# Stepwise changes to a minibinder against a protein-tyrosine-phosphatase

The binder covers a surface of helix and loop in the C-terminal part of its target, a protein-tyrosine-phosphatase from Burkholderiaceae. Acidic and basic side chains there lie beside small nonpolar patches. The binder has 65 residues and meets this surface with two helices and the loop between them. All structures and outcomes described here are computed, and none is measured.

Target sequence: MIDRVLVVCEGNICRSPLACAMLAQALPDIGFSSAGTHALVGEGADPLVLEMARKRGVQLETHVATALTDEQVRAADLILTMTRTQREQIEQAWPYARGKVYRLNENDGVDVVDPYQRHRVAFELAFAQIEHGVAHWSDVLAGMAH

Starting binder: QEEEEDLEDVLRDFYDVLGEVMAQVRRAARRSGGSPESVTKLVLRILETFLRYFLDLSDHRDRRR

This is the structural model for those sequences.
Amino acid sequence: MIDRVLVVCEGNICRSPLACAMLAQALPDIGFSSAGTHALVGEGADPLVLEMARKRGVQLETHVATALTDEQVRAADLILTMTRTQREQIEQAWPYARGKVYRLNENDGVDVVDPYQRHRVAFELAFAQIEHGVAHWSDVLAGMAH
Amino acid sequence: QEEEEDLEDVLRDFYDVLGEVMAQVRRAARRSGGSPESVTKLVLRILETFLRYFLDLSDHRDRRR
Repeated sequence: MIDRVLVVCEGNICRSPLACAMLAQALPDIGFSSAGTHALVGEGADPLVLEMARKRGVQLETHVATALTDEQVRAADLILTMTRTQREQIEQAWPYARGKVYRLNENDGVDVVDPYQRHRVAFELAFAQIEHGVAHWSDVLAGMAH
Repeated sequence: QEEEEDLEDVLRDFYDVLGEVMAQVRRAARRSGGSPESVTKLVLRILETFLRYFLDLSDHRDRRR
């Protein structure tokens, strides 16, 4: 049974907050949270991400970037990363987490690109990747809930 | 009035992202991983995003700062 899902990226201002909020909207009975491997602690979501979230009815205005912690990794039933490197970093730092860490787009074999400090088109494309992975995991997690 | 979203810069970012994704797909295919149907849908979403972005850009003539 999956009750707590942790979503991880590097900065916790672009990719993981968006993915986390989208998953929480799709699956309101699961506890979603997000963190960063090198988080911009205390910052809100990136302004372009906030704009994109507002257009989709996804709430991100209250997001505050936080660093990934031992407690979060232990408490999570499932951990979703944006990249293979992030998955490997978590598995190396917390070997007991092997078997519960996956990329958001693991089914495709693809990392979510980092749009930070690129033009808007890069954010739109990262969003498309996130939307795709969220759809997959929403189906998987809804199947497990029953 | 062309210091904001130069088409060449936008295309470069798009090509970079698409190239990064396709390189990863090729590596995954080498390892017998990845769903062809899922990857195809992802690529189509990316292409749709690119098309929509440029159509919106061509429709917006007055982007003041």

Each step changes the baseline, meaning the best design so far, and is compared with it. Changed positions always belong to the binder, and target residues are identified as such.

## 1. V39T/L42M/T49I

All three positions lie in helix 2. V39 rests against target D108, L42 against target Q129 and H132, and T49 against target E124 and L125. Predicted binding under V39T/L42M/T49I is impaired, and the starting design remains the baseline.

The variant cannot be placed reliably on the target, so its contacts are unknown. Altering several contact points along one helix may upset its fit, but no single change can be blamed.

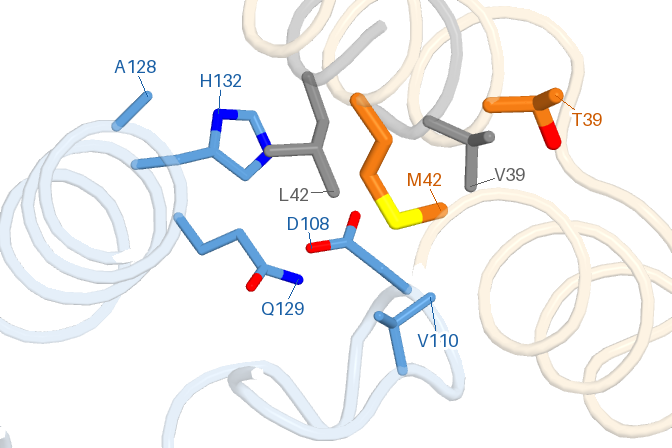
L42M and V39T, with the variant laid onto the earlier pose near target D108, Q129 and H132; old side chains are gray, new ones orange and target residues blue. Throughout, dashed lines are the polar contacts of just the one model drawn; the discussion ignores those that don't recur across predictions.

## 2. F14L/E20A/R45S

In helix 1, F14 grazes target V121, and E20 grazes target V113 and R118. In helix 2, R45 forms a salt bridge with target E131 and lies against target H132. The modelled interface of F14L/E20A/R45S is likely worse than that of the baseline, which is retained.

No dependable bound arrangement emerges. Serine is too short and lacks the charge to replace arginine in the salt bridge, although the other two changes may also contribute.

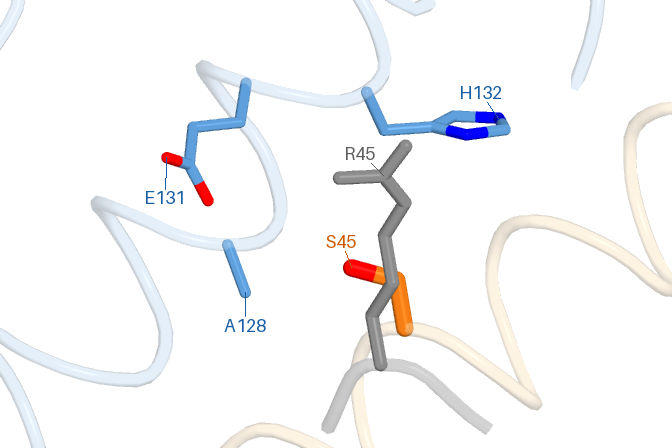
R45S beside target A128, E131 and H132.

## 3. V21H

V21, in helix 1, makes only marginal contact with target Q129. The predicted effect of V21H on binding is essentially null, and the change is not adopted.

The larger, polar histidine reaches target V110 and L125 and hydrogen-bonds to target Q129. Meanwhile, binder S35 loses its backbone hydrogen bond with target N107, and binder L42 loses contact with target Q129. The gains and losses may cancel.

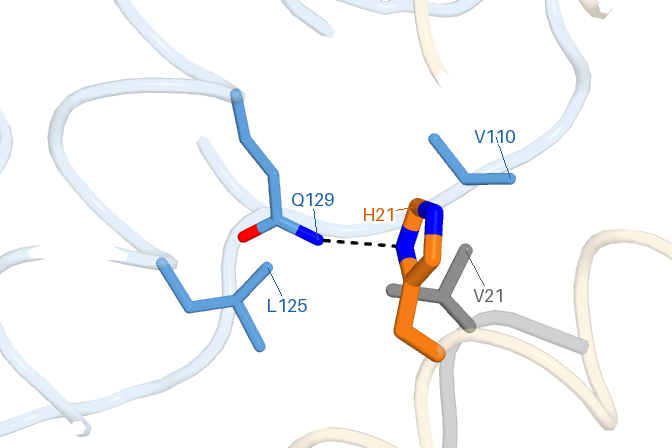
V21H with target V110, L125 and Q129.

## 4. E4D

E4 sits in the N-terminal loop and has no persistent contact with the target. In the prediction, E4D neither helps nor hurts binding appreciably, so the baseline stands.

Aspartate keeps the negative charge on a shorter side chain and likewise stays clear of the target, which probably accounts for the indifference. Binder D9 loses contact with target H119 at no evident cost.

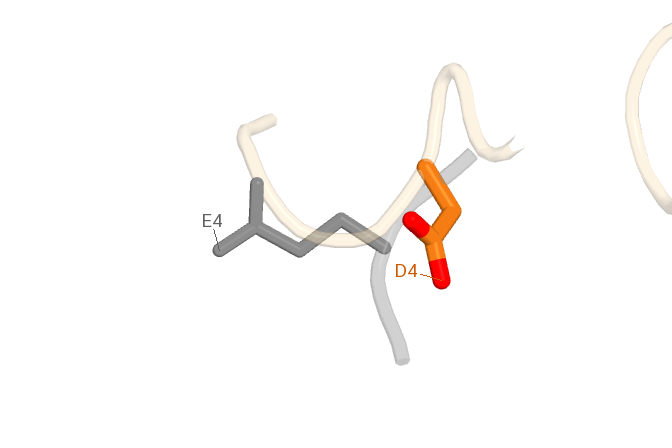
E4D, with no target residue close enough to be drawn.

## 5. R45E

R45, in helix 2, pairs with target E131 and leans on target H132. Binding under R45E is predicted to be impaired, and arginine is kept.

The glutamate hydrogen-bonds to target H132, and binder K41 comes to rest against that histidine, but the salt bridge is gone. A negative charge now sits near the acidic target E131. Together with step 2, this suggests that position 45 is best served by a long, positive side chain.

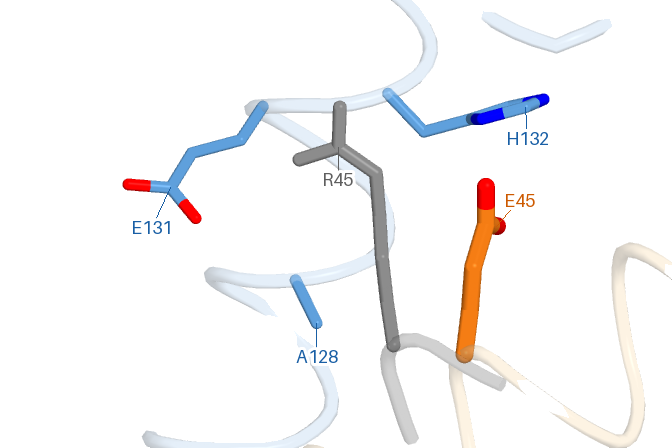
R45E near target A128, E131 and H132.

## 6. E5R/R26E/Y53H

E5, in the N-terminal loop, touches target H119, while R26 in helix 1 has no lasting target contact. Y53 in helix 2 lies against target R120 and V121. As modelled, the interface of E5R/R26E/Y53H is likely worse than that of the baseline, and the changes are discarded.

The position of the bound variant is uncertain. Histidine offers less ring surface than tyrosine, and E5R adds positive charge near a target stretch containing R118 and R120. Either could matter, as could the charge reversal at position 26.

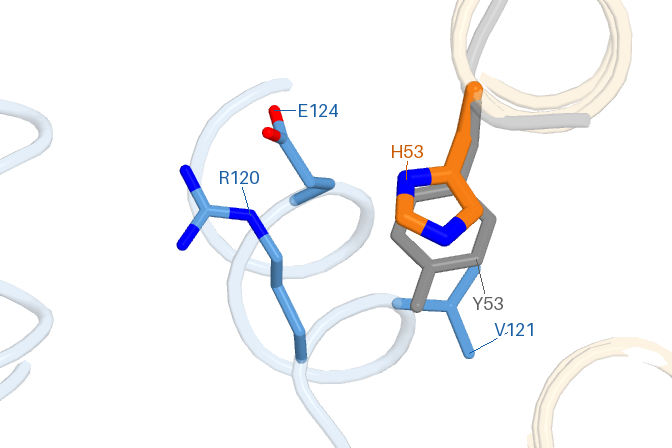
Y53H beside target R120, V121 and E124.

## 7. G34N

G34, in the loop between the helices, only brushes target N107 and D108. The computed effect of G34N on binding is favorable, and this variant becomes the baseline.

The asparagine settles against target D108. Glycine has no side chain to offer, so the gain plausibly comes from added contact by a residue that suits both a loop and a polar surface.

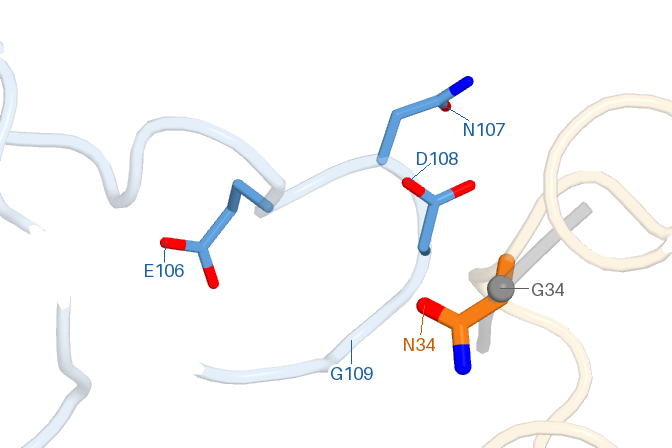
G34N next to target E106, N107, D108 and G109.

## 8. T49I

In the current baseline, T49 of helix 2 contacts target E124 and A128. T49I is predicted to hurt binding severely and is not carried forward.

Modelling finds no trustworthy placement for the variant. Isoleucine shares the branched shape of threonine but is larger and has no hydroxyl, which may suit the neighborhood of the acidic target E124 poorly. This change could also have contributed to the result of step 1.

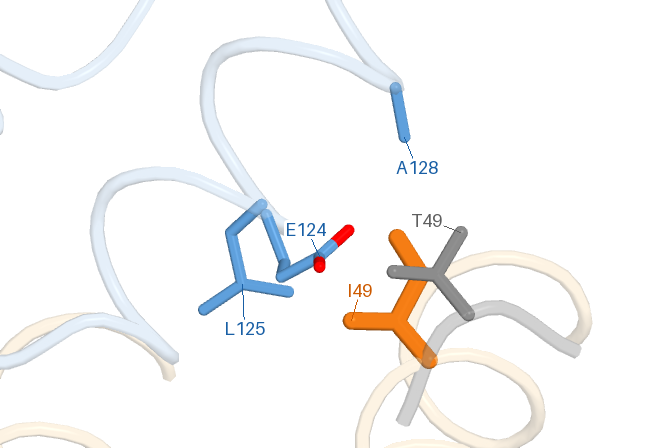
T49I with target E124, L125 and A128.

## 9. L42N

L42, in helix 2, nestles among target D108, V110, Q129 and H132. Predicted binding under L42N is greatly impaired, and leucine stays.

Asparagine retains only a faint contact with target D108, and the binder shifts. Binder R45 gains a salt bridge with target D108 and T49 reaches target L125, but binder R31 approaches the like charge of target R84. Binder D13 loses a hydrogen bond to target H119, and binder N34 and S35 lose their hold on target D108 and N107. The nonpolar bulk of leucine probably seats helix 2 in a way that a polar amide cannot.

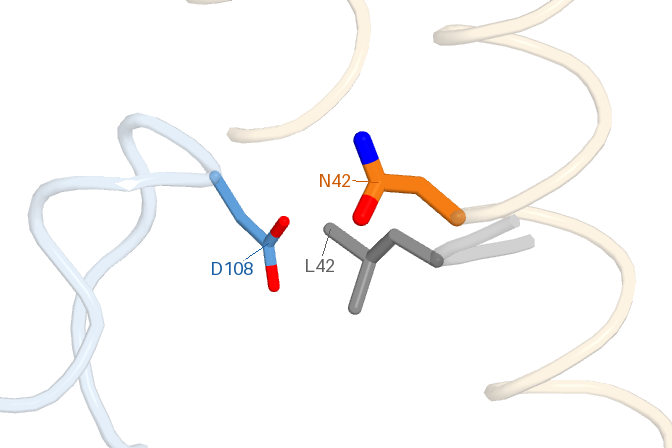
L42N near target D108, with the old binder laid onto the new pose.

## 10. I46L

I46, in helix 2, lies against target L125. The modelled interface of I46L is likely better than that of the baseline, which it replaces, so G34N/I46L goes forward.

Leucine keeps the same partner. Binder F14 and T49 now also reach target L125, and binder N34 hydrogen-bonds to the backbone of target D108. In exchange, binder V10, F14 and V17 lose contact with target H119, V121 and R118, respectively. Moving the side-chain branch away from the backbone may let the helices close more comfortably around target L125.

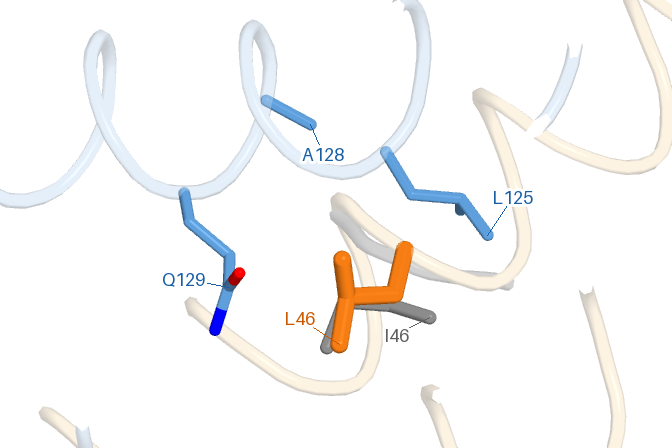
I46L with target L125, A128 and Q129.

## 11. D13N/F14V/S38Y

In helix 1, D13 hydrogen-bonds to the side chain and backbone of target H119 and touches target V121, while F14 contacts target L125. In helix 2, S38 hydrogen-bonds to target N107, D108 and H132. The predicted effect of D13N/F14V/S38Y on binding is strongly unfavorable, and the baseline is unchanged.

The prediction does not settle on a bound geometry. Tyrosine is probably too large for the polar niche of S38. However, D13N also removes a charge and F14V removes nonpolar surface, so the cause is unresolved.

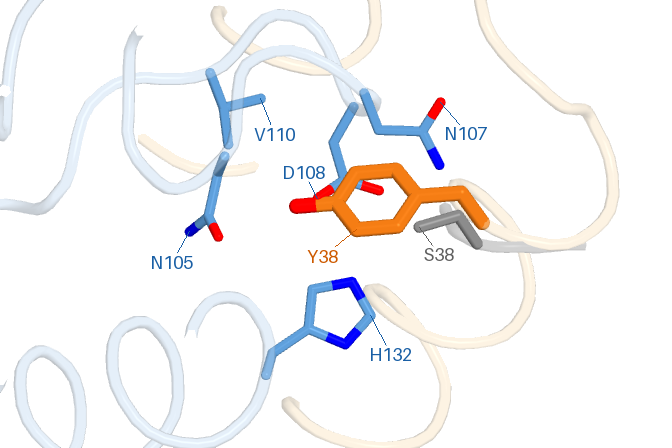
S38Y, with the variant laid onto the earlier pose among target N105, N107, D108, V110 and H132.

## 12. Y53F

Y53, in helix 2, rests on target R120, V121 and E124. By computation, Y53F hurts binding by a wide margin, so tyrosine is retained.

Phenylalanine keeps target R120 and V121 but trades target E124 for H119. Binder F14 and V17 gain contacts, while binder D9 leaves target H119, and binder E5 and N34 lose hydrogen bonds to the backbone of target R120 and D108. The tyrosine hydroxyl may help position the ring among charged neighbors, though the contacts do not fully explain so large a loss.

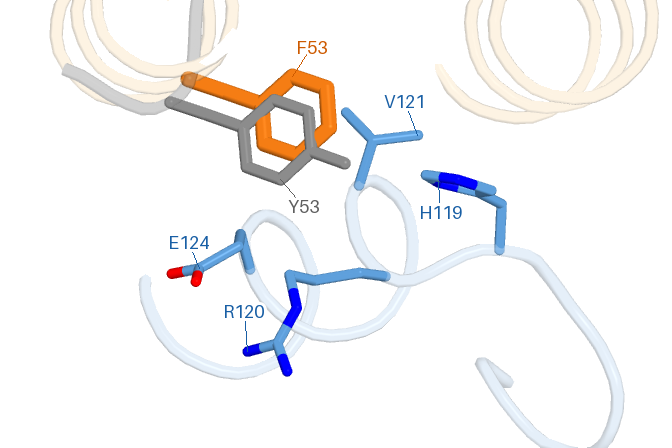
Y53F beside target H119, R120, V121 and E124.

## 13. Q24Y/K41F/L42F

Q24, in helix 1, contacts target V110 and D111 and hydrogen-bonds to the backbone of the latter. In helix 2, K41 skims target H132, and L42 contacts target D108, Q129 and H132. Binding under Q24Y/K41F/L42F is expected to be severely impaired, and none of the changes is kept.

How the variant would sit on the target is unclear. The aromatic rings may crowd the interface, and the glutamine amide is lost, but these effects cannot be separated.

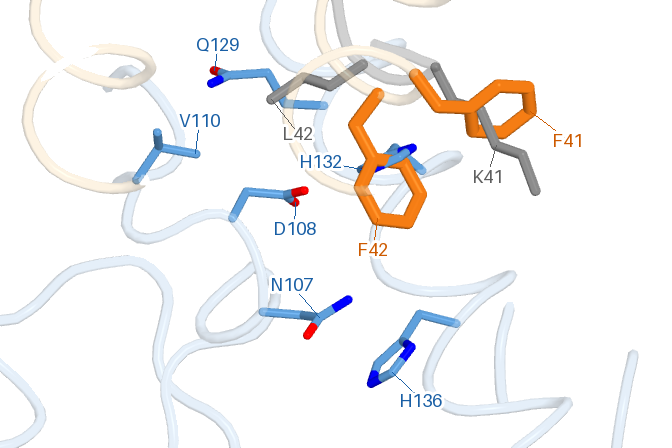
L42F and K41F, with the variant laid onto the earlier pose near target D108, V110, Q129 and H132.

## 14. A28T

A28, in helix 1, sits against target G109. The predicted interface of A28T is likely worse than that of the baseline, so alanine remains.

Threonine keeps the contact and adds a hydrogen bond to the backbone of target G109, so the contacts alone do not explain the result. Its branched side chain is less suited to a helix and may fit less easily so close to the target backbone.

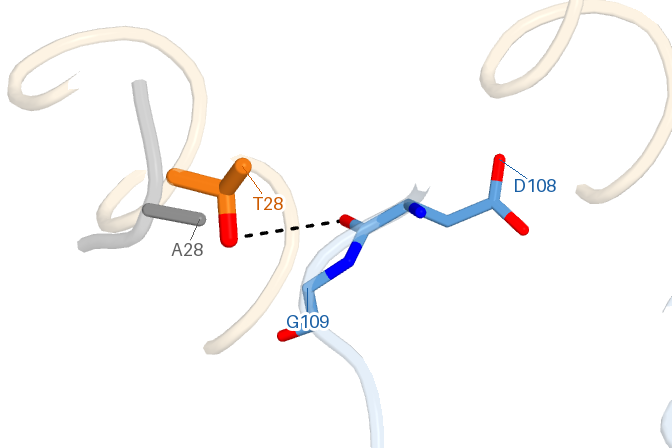
A28T next to target D108 and G109.

## 15. V21H/S35N/V39A

V21, in helix 1, lightly touches target V110 and Q129. S35, in the connecting loop, shares a backbone hydrogen bond with target N107. V39, in helix 2, lies against target D108 and hydrogen-bonds to it through the binder backbone. The computed effect of V21H/S35N/V39A on binding is favorable, and all three changes join the baseline.

H21 rests against target V110 and hydrogen-bonds to target Q129, while N35 and A39 preserve the interactions of their predecessors. Binder F14, R45 and T49 lose contact with target L125, H132 and A128, respectively. Unlike in step 3, the histidine bond coexists with the backbone bond to target N107, which may explain the gain. Because V21H alone was neutral on an earlier baseline, the credit belongs to the combination.

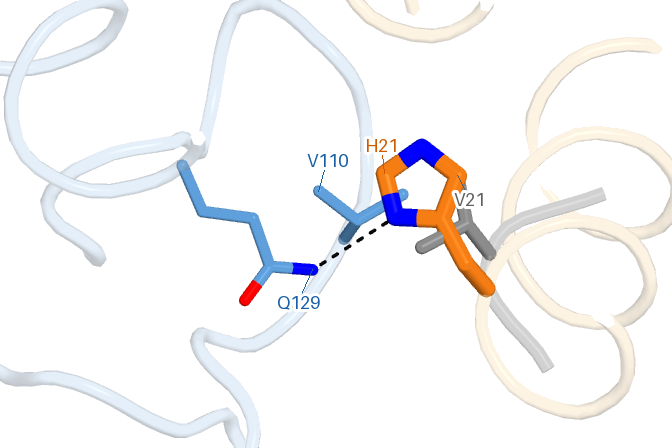
V21H with target V110 and Q129.

## 16. T49I

T49, in helix 2, now contacts target E124 and L125. On this baseline, T49I is predicted to hurt binding, and threonine is kept.

Isoleucine touches the same target residues, and binder F14 and Y53 gain contact with target L125 and H119. However, binder D13 loses a hydrogen bond to target H119, and binder N34 disengages from target D108. The penalty is milder than in step 8 but again suggests that the larger, nonpolar residue disturbs the seating of the binder.

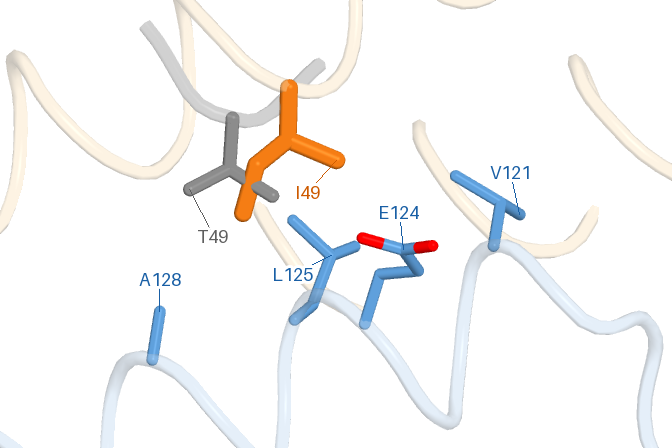
T49I among target V121, E124, L125 and A128.

## The best design

The best design comes from step 15 and carries V21H/G34N/S35N/V39A/I46L. Its predicted binding is far better than that of the starting design, and its interface is modelled with confidence.

Final binder: QEEEEDLEDVLRDFYDVLGEHMAQVRRAARRSGNNPESATKLVLRLLETFLRYFLDLSDHRDRRR

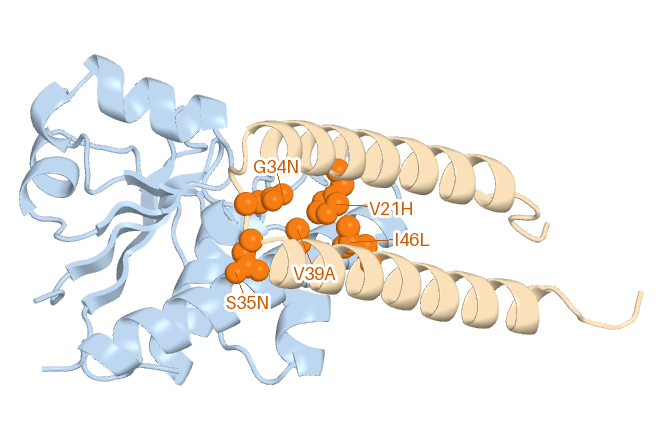
The whole final complex, with the target pale blue, the binder pale orange and side chains that differ from the start shown as orange spheres.

## What the predictions favor against this target

The predictions favor a nonpolar center with polar contacts around it. Binder V17, L46 and T49 gather at target L125, with leucine preferred to isoleucine at position 46. Helix 2 also appears to need leucine at 42 against target D108 and H132, a positive side chain at 45 near target E131, threonine at 49 beside target E124, and tyrosine at 53 over target R120 and V121.

Around target N107 and D108, the favored binder residues are compact: asparagine at 34, supported individually, along with N35, S38 and A39. Along helix 1, the best model uses hydrogen bonds from D13 to target H119, from H21 to target Q129 and from Q24 to the backbone of target D111, with the small A28 against target G109. The advantage of H21 appears only alongside N35 and A39, and D13, Q24 and S38 are never varied alone.

The predictions argue against threonine at binder position 28, asparagine at 42, a negative charge at 45, isoleucine at 49 and loss of the hydroxyl at 53. New aromatic residues at 24, 38, 41 and 42 are also suspect, although they appear only in combinations. An added hydrogen bond does not by itself improve predicted binding, and even a conservative change can unsettle contacts at the far end of the interface.